# Nanobody mutations against a nuclear transport factor 2 family protein

The target is a nuclear transport factor 2 family protein from Pseudomonadota.

Target sequence: MGEANASPRSPVHGPRPFKKRGMLMITTVERTRTADIQEIKQLNSKYNFAVDDADGAAWAACFTRNGVFNALIEGERPQGPAELEAFVKTCNDAFGKMHHLTTNEIITFDGDTARQKAYLQFFNIKDGKVEGSICVYYDWLEREDGAWKYSRRDVEFKVKFTELKQAS

Starting nanobody, numbered sequentially along the chain: QVQLVESGGALVQPGGSLRLSCAASGFTSKPIGIRWYRQAPGKEREWVAGMLAGIPRSSYEDSVKGRFTISRDDARNTVYLQMNSLKPEDTAVYYCNVDIMGEYWGQGTQVTVSS

All structures and binding effects here are computed predictions that only experiments could confirm.

## 1. S29R+L52G+D99E

The predicted effect of S29R+L52G+D99E on target engagement is a large reduction relative to the incumbent, which is the starting nanobody. In the incumbent, S29 of CDR1 rests against target F95 and hydrogen-bonds to target N124. Binder L52 in CDR2 lies against target E76, R77 and F87, and binder D99 in CDR3 meets target L72.

The variant cannot be placed reliably, so its contacts are unknown. Arginine may crowd the serine's site, and glycine gives up leucine's nonpolar surface, but the individual effects cannot be separated.

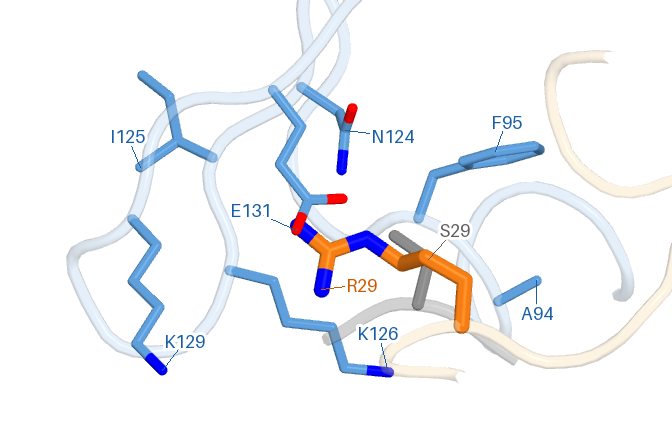
Binder mutation S29R near target F95, N124 and E131, with the old side chain gray, the new one orange and target residues blue. These views use one predicted model apiece and draw its polar contacts as dashes; the text counts only contacts that most of the models share.

## 2. R35Y+I100Y+G102N

For R35Y+I100Y+G102N, the computed effect on binding is strongly unfavorable, and the incumbent stays. Binder R35 in CDR1 originally lies against target E74. In CDR3, binder I100 contacts target F95, while binder G102 only grazes target F157.

No dependable binding orientation emerges. Losing a positive charge beside a glutamate could matter, as could fitting a bulkier ring next to target F95, but neither change is isolated here.

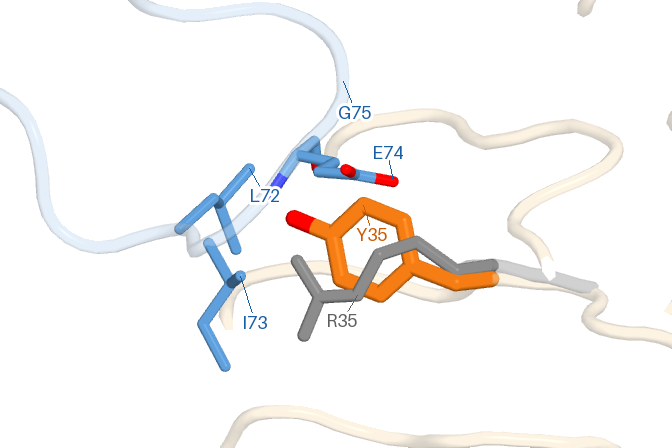
Binder mutation R35Y near target L72, E74 and G75, with the variant overlaid on the earlier design's pose.

## 3. R35L

Predicted binding strength for the R35L variant is lower than for the incumbent, and the mutation is dropped. Binder R35 contacts target E74, whereas the leucine variant has no trustworthy placement. Both replacements tried here, tyrosine and leucine, remove the positive charge. This suggests that the acidic target loop prefers a long, basic partner.

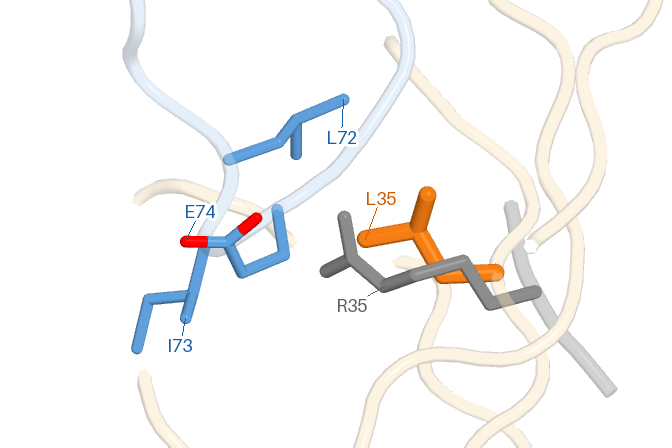
Binder mutation R35L beside target L72, I73 and E74.

## 4. S29L

The S29L mutation is predicted to compromise affinity severely, so the incumbent stands. Leucine cannot make the side-chain hydrogen bond that binder S29 can offer target N124, and the model finds no convincing arrangement for the complex. Although target F95 is nearby, extra hydrophobic bulk does not help. Together with the arginine in design 1, this points to a site suited to a small, polar residue.

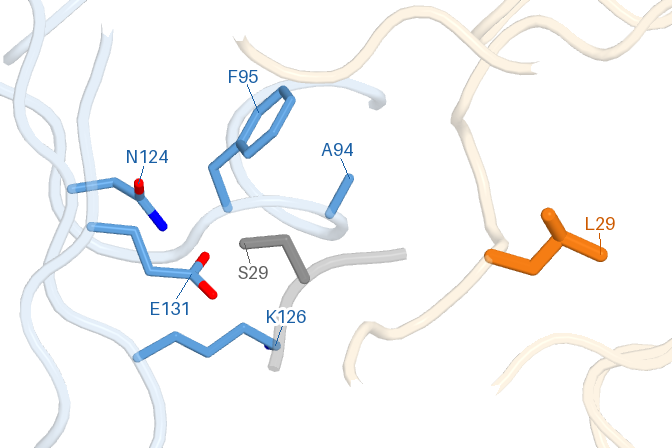
Binder mutation S29L near target F95, N124 and K126, with the variant overlaid on the earlier design's pose.

## 5. D99R

With D99R, modelled target engagement is comparable to the incumbent's, and the mutation is not kept. Like the aspartate, binder R99 contacts target L72. It also reaches target F157 and hydrogen-bonds to the backbone of target A71. Meanwhile, binder M101 loses its backbone hydrogen bond to target S133.

These changes may offset each other. That the charge can be reversed with so little effect suggests that a negative charge is not needed here.

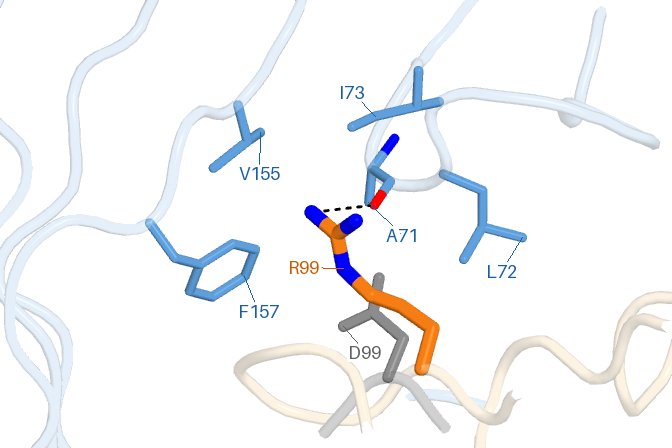
Binder mutation D99R near target A71, L72 and F157.

## 6. G33A+A53V+G102D

The computed effect of G33A+A53V+G102D on binding is favorable, and this design becomes the incumbent. In CDR1, binder G33 has no persistent contact, but alanine's methyl group reaches target L72. In CDR2, binder A53 rests against target T90, and V53 instead hydrogen-bonds to it through the binder backbone. In CDR3, the glancing contact of binder G102 with target F157 gives way to a salt bridge between D102 and target K160.

The rest of CDR1 also adjusts. Binder I32 gains target T90 and A94, binder S29 trades target F95 for A94, and binder T28 loses target K129 and E131. Closer packing and charge pairing are both plausible contributors, but no single mutation can take the credit.

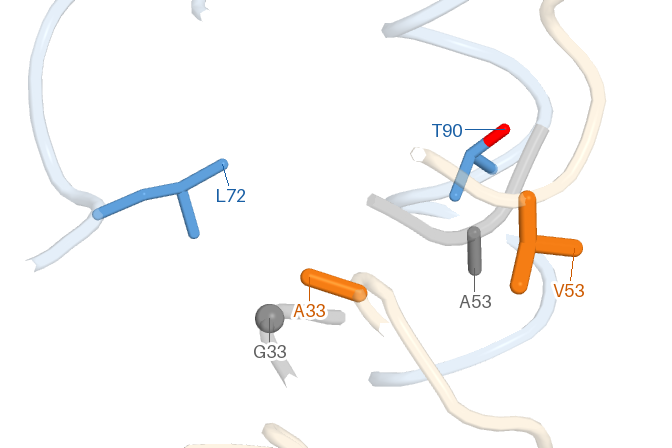
Binder mutations A53V and G33A with target T90 and L72.

## 7. M101F

Expected binding strength for the M101F variant is about level with the incumbent's, so methionine stays. Both side chains at this CDR3 position lie against target F95 and F122, while in the variant binder I32 loses contact with target T90. This aromatic patch appears to accept either large hydrophobic residue, with no clear reward for a ring.

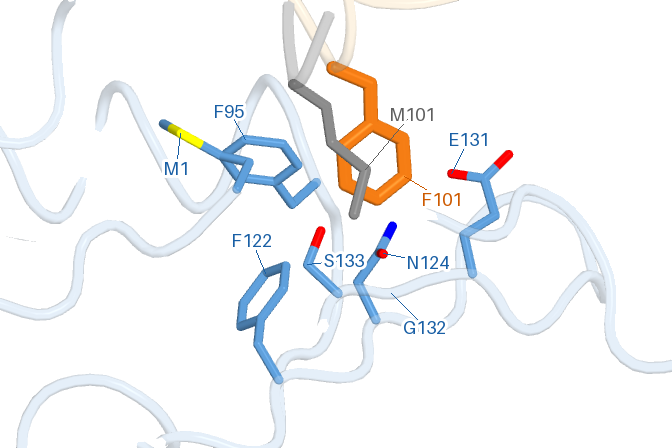
Binder mutation M101F near target F95, F122 and N124.

## 8. K30P

The K30P mutation is predicted to boost affinity and joins the incumbent. Binder K30 in CDR1 only skims target D93 and A94, whereas proline settles against both. Binder M101 also gains contact with target K160.

The lysine forms no salt bridge with target D93, so its charge may have been contributing little. Proline's compact ring probably fits this helical surface better, and its restricted backbone may steady the loop.

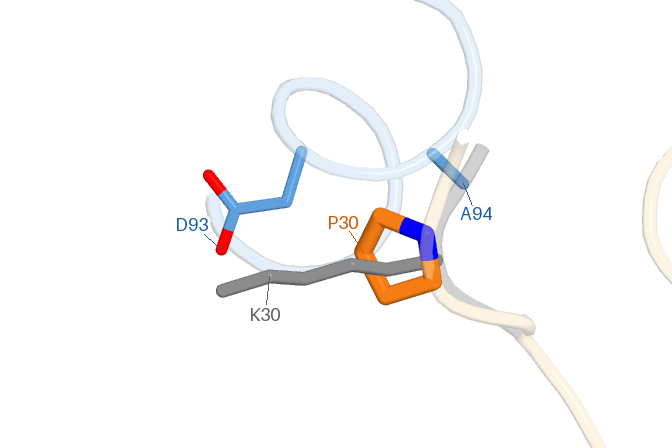
Binder mutation K30P beside target D93 and A94.

## 9. A33Y+R57D+M101N

Under A33Y+R57D+M101N, predicted target engagement falls far below the incumbent's, and none of these mutations is kept. In the incumbent, binder A33 touches target L72. Binder R57 in CDR2 forms salt bridges with target E76 and E83 and hydrogen-bonds to the backbone of target R77. Binder M101 lies against target F95, F122, G132 and K160.

The variant's position on the target is unresolved. Tyrosine may be too large for the alanine's space, aspartate brings negative charge toward glutamates, and asparagine puts a polar group on an aromatic patch. Any of these could be responsible.

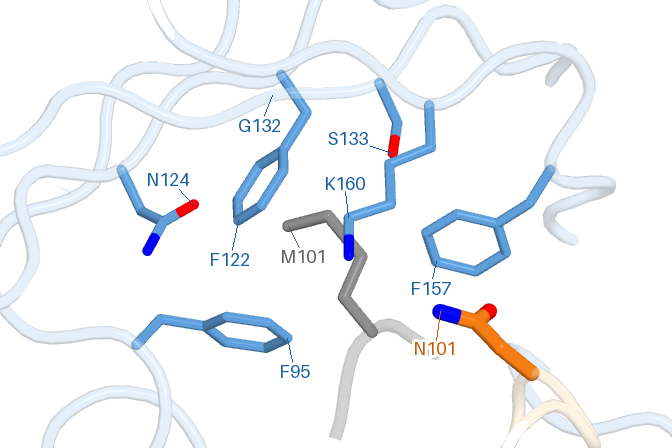
Binder mutation M101N near target F95, F122 and K160, with the variant overlaid on the earlier design's pose.

## 10. D99L

For D99L, the modelled effect on binding is favorable, and leucine is carried forward. Binder D99 has only marginal contact with target L72 at this stage, while L99 sits properly against it. A nonpolar side chain plausibly suits that leucine better than either aspartate or the arginine of design 5.

Elsewhere, binder R35 gains a salt bridge with target E76, and binder S59 meets target G75 and hydrogen-bonds to its backbone. Packing is lost between binder P30 and target A94, binder I55 and target P78, and binder R57 and target E76. The benefit may therefore extend beyond the leucine pair.

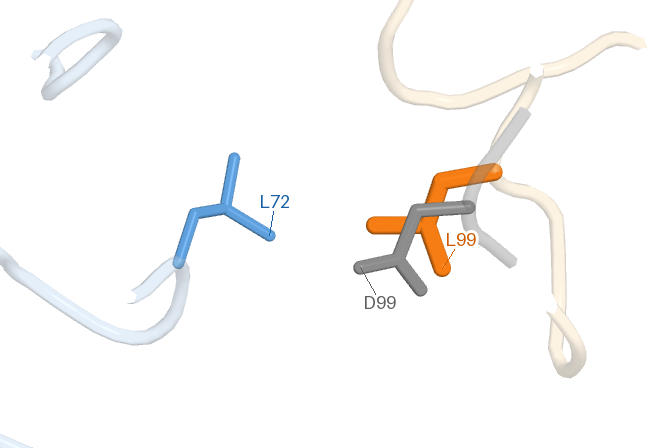
Binder mutation D99L next to target L72.

## 11. P30D+A33M+L99V

Computed binding strength for the P30D+A33M+L99V variant is much lower than for the incumbent, which is retained. Before mutation, binder P30 rests on target D93, binder A33 brushes target L72 and E76, and binder L99 contacts target L72.

The new contacts cannot be read because the placement is too uncertain. Aspartate could repel target D93, methionine could crowd the interface, and the shorter valine could fall short of target L72. This design does not distinguish among them.

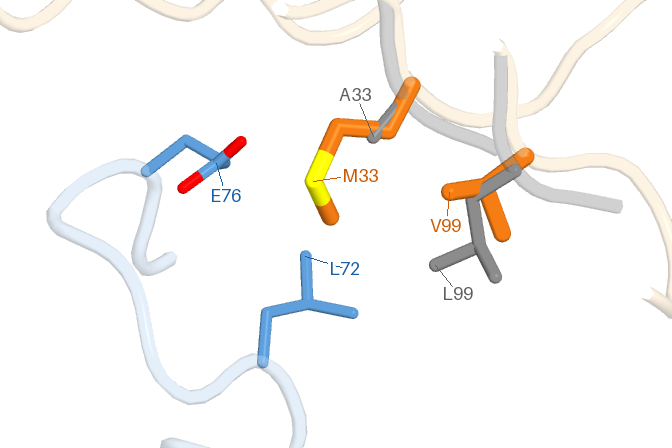
Binder mutations L99V and A33M near target L72 and E76, with the variant overlaid on the earlier design's pose.

## 12. P31Q

The P31Q mutation is expected to compromise affinity sharply and is discarded. Proline and glutamine at this CDR1 position both make only faint contact with target T90, though binder I55 loses target F87 in the variant. The contacts do not explain so large a drop. One possibility is that proline holds the loop in a shape that positions its neighbor, binder I32.

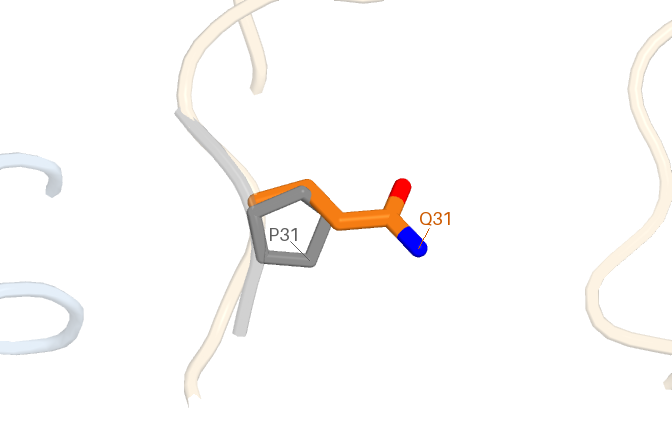
Binder mutation P31Q, with no target residue close enough to be drawn.

## 13. R57H

The predicted effect of R57H on target engagement is a steep reduction, so the incumbent keeps arginine. Binder R57 forms a salt bridge with target E83 and a hydrogen bond to the backbone of target R77. Histidine still touches and hydrogen-bonds to target E83, but loses both the salt bridge and the backbone link.

Histidine is shorter and mostly uncharged at neutral pH. Reach and positive charge therefore seem important here, which also fits the design containing R57D.

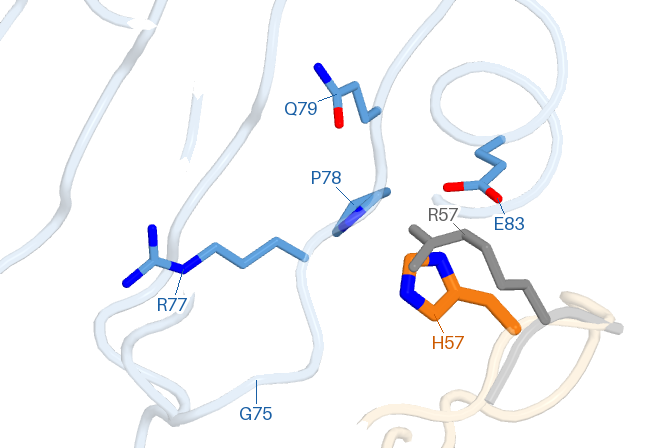
Binder mutation R57H near target R77, P78 and E83.

## 14. I32M

For I32M, the computed effect on binding is heavily unfavorable, and isoleucine remains. Both residues contact target F87, T90, A94 and F95. In the variant, binder R35 gains packing against target E76, while framework residue Y37 of the binder loses target E74.

The unchanged partners at position 32 do not account for the loss. Branched isoleucine may fill this hydrophobic site more snugly than flexible methionine.

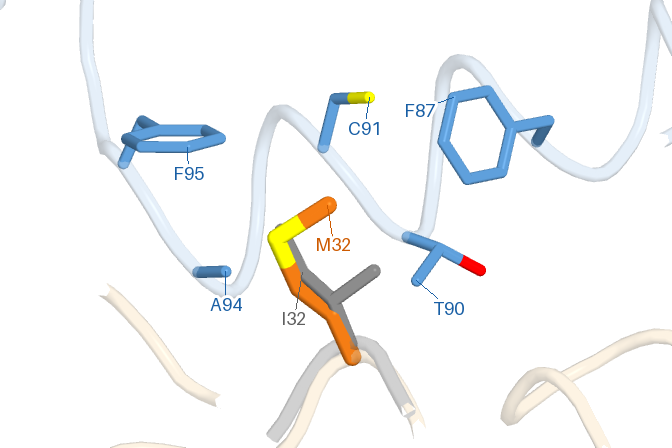
Binder mutation I32M among target F87, T90, A94 and F95.

## 15. L52V

Predicted binding strength for the L52V variant is roughly level with the incumbent's, and leucine is retained. Binder L52 spans target E76, R77, P78 and F87. The shorter valine keeps target E76 and F87, while binder I55 picks up target P78, which may compensate. A somewhat smaller hydrophobic residue seems tolerable, although the glycine in design 1 was never tested alone.

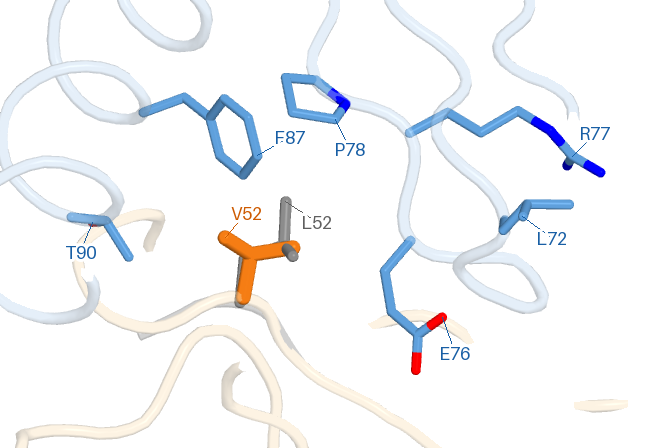
Binder mutation L52V near target E76, R77, P78 and F87.

## The best design and what the target favors

The best overall is design 10, carrying K30P+G33A+A53V+D99L+G102D. It is predicted to bind far better than the starting nanobody, with moderate confidence in the modelled interface.

Final sequence: QVQLVESGGALVQPGGSLRLSCAASGFTSPPIAIRWYRQAPGKEREWVAGMLVGIPRSSYEDSVKGRFTISRDDARNTVYLQMNSLKPEDTAVYYCNVLIMDEYWGQGTQVTVSS

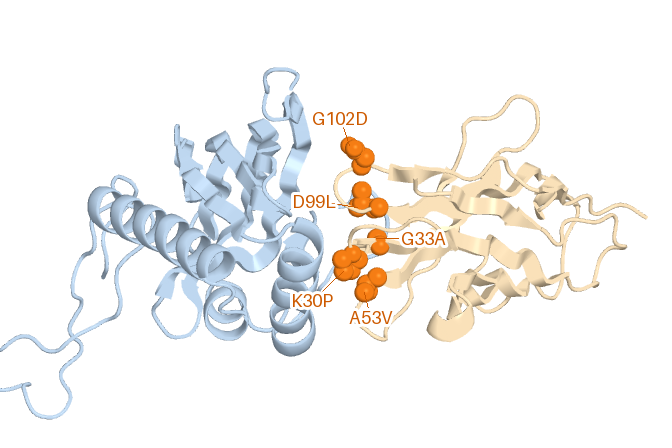
The final complex, with the target pale blue, the binder pale orange and side chains that differ from the start as orange spheres.

The predictions favor hydrophobic side chains against the target's nonpolar surfaces. Binder I32 covers target F87, T90, A94 and F95, with binder L52 and I55 also meeting F87. Binder position 101 suits methionine or phenylalanine against target F95 and F122, and position 99 suits leucine against target L72.

Along the target's acidic stretch, they favor arginines and hydrogen-bonding groups. Binder R35 pairs with target E76 and binder R57 with target E83. Binder Y37, W47 and S59 engage the loop from target E74 to E76.

Beside the target helix, they favor proline at binder position 30 against target D93, and the backbone of binder V53 bonds to target T90. Binder A33, V53 and D102 are supported only as a group, and the D102 salt bridge is not among the final model's main contacts.

The predictions argue against enlarging binder S29, removing the charge of binder R35 or R57, and replacing binder P31 or I32. Bulky residues at binder position 33 are also suspect, though they were tried only alongside other mutations.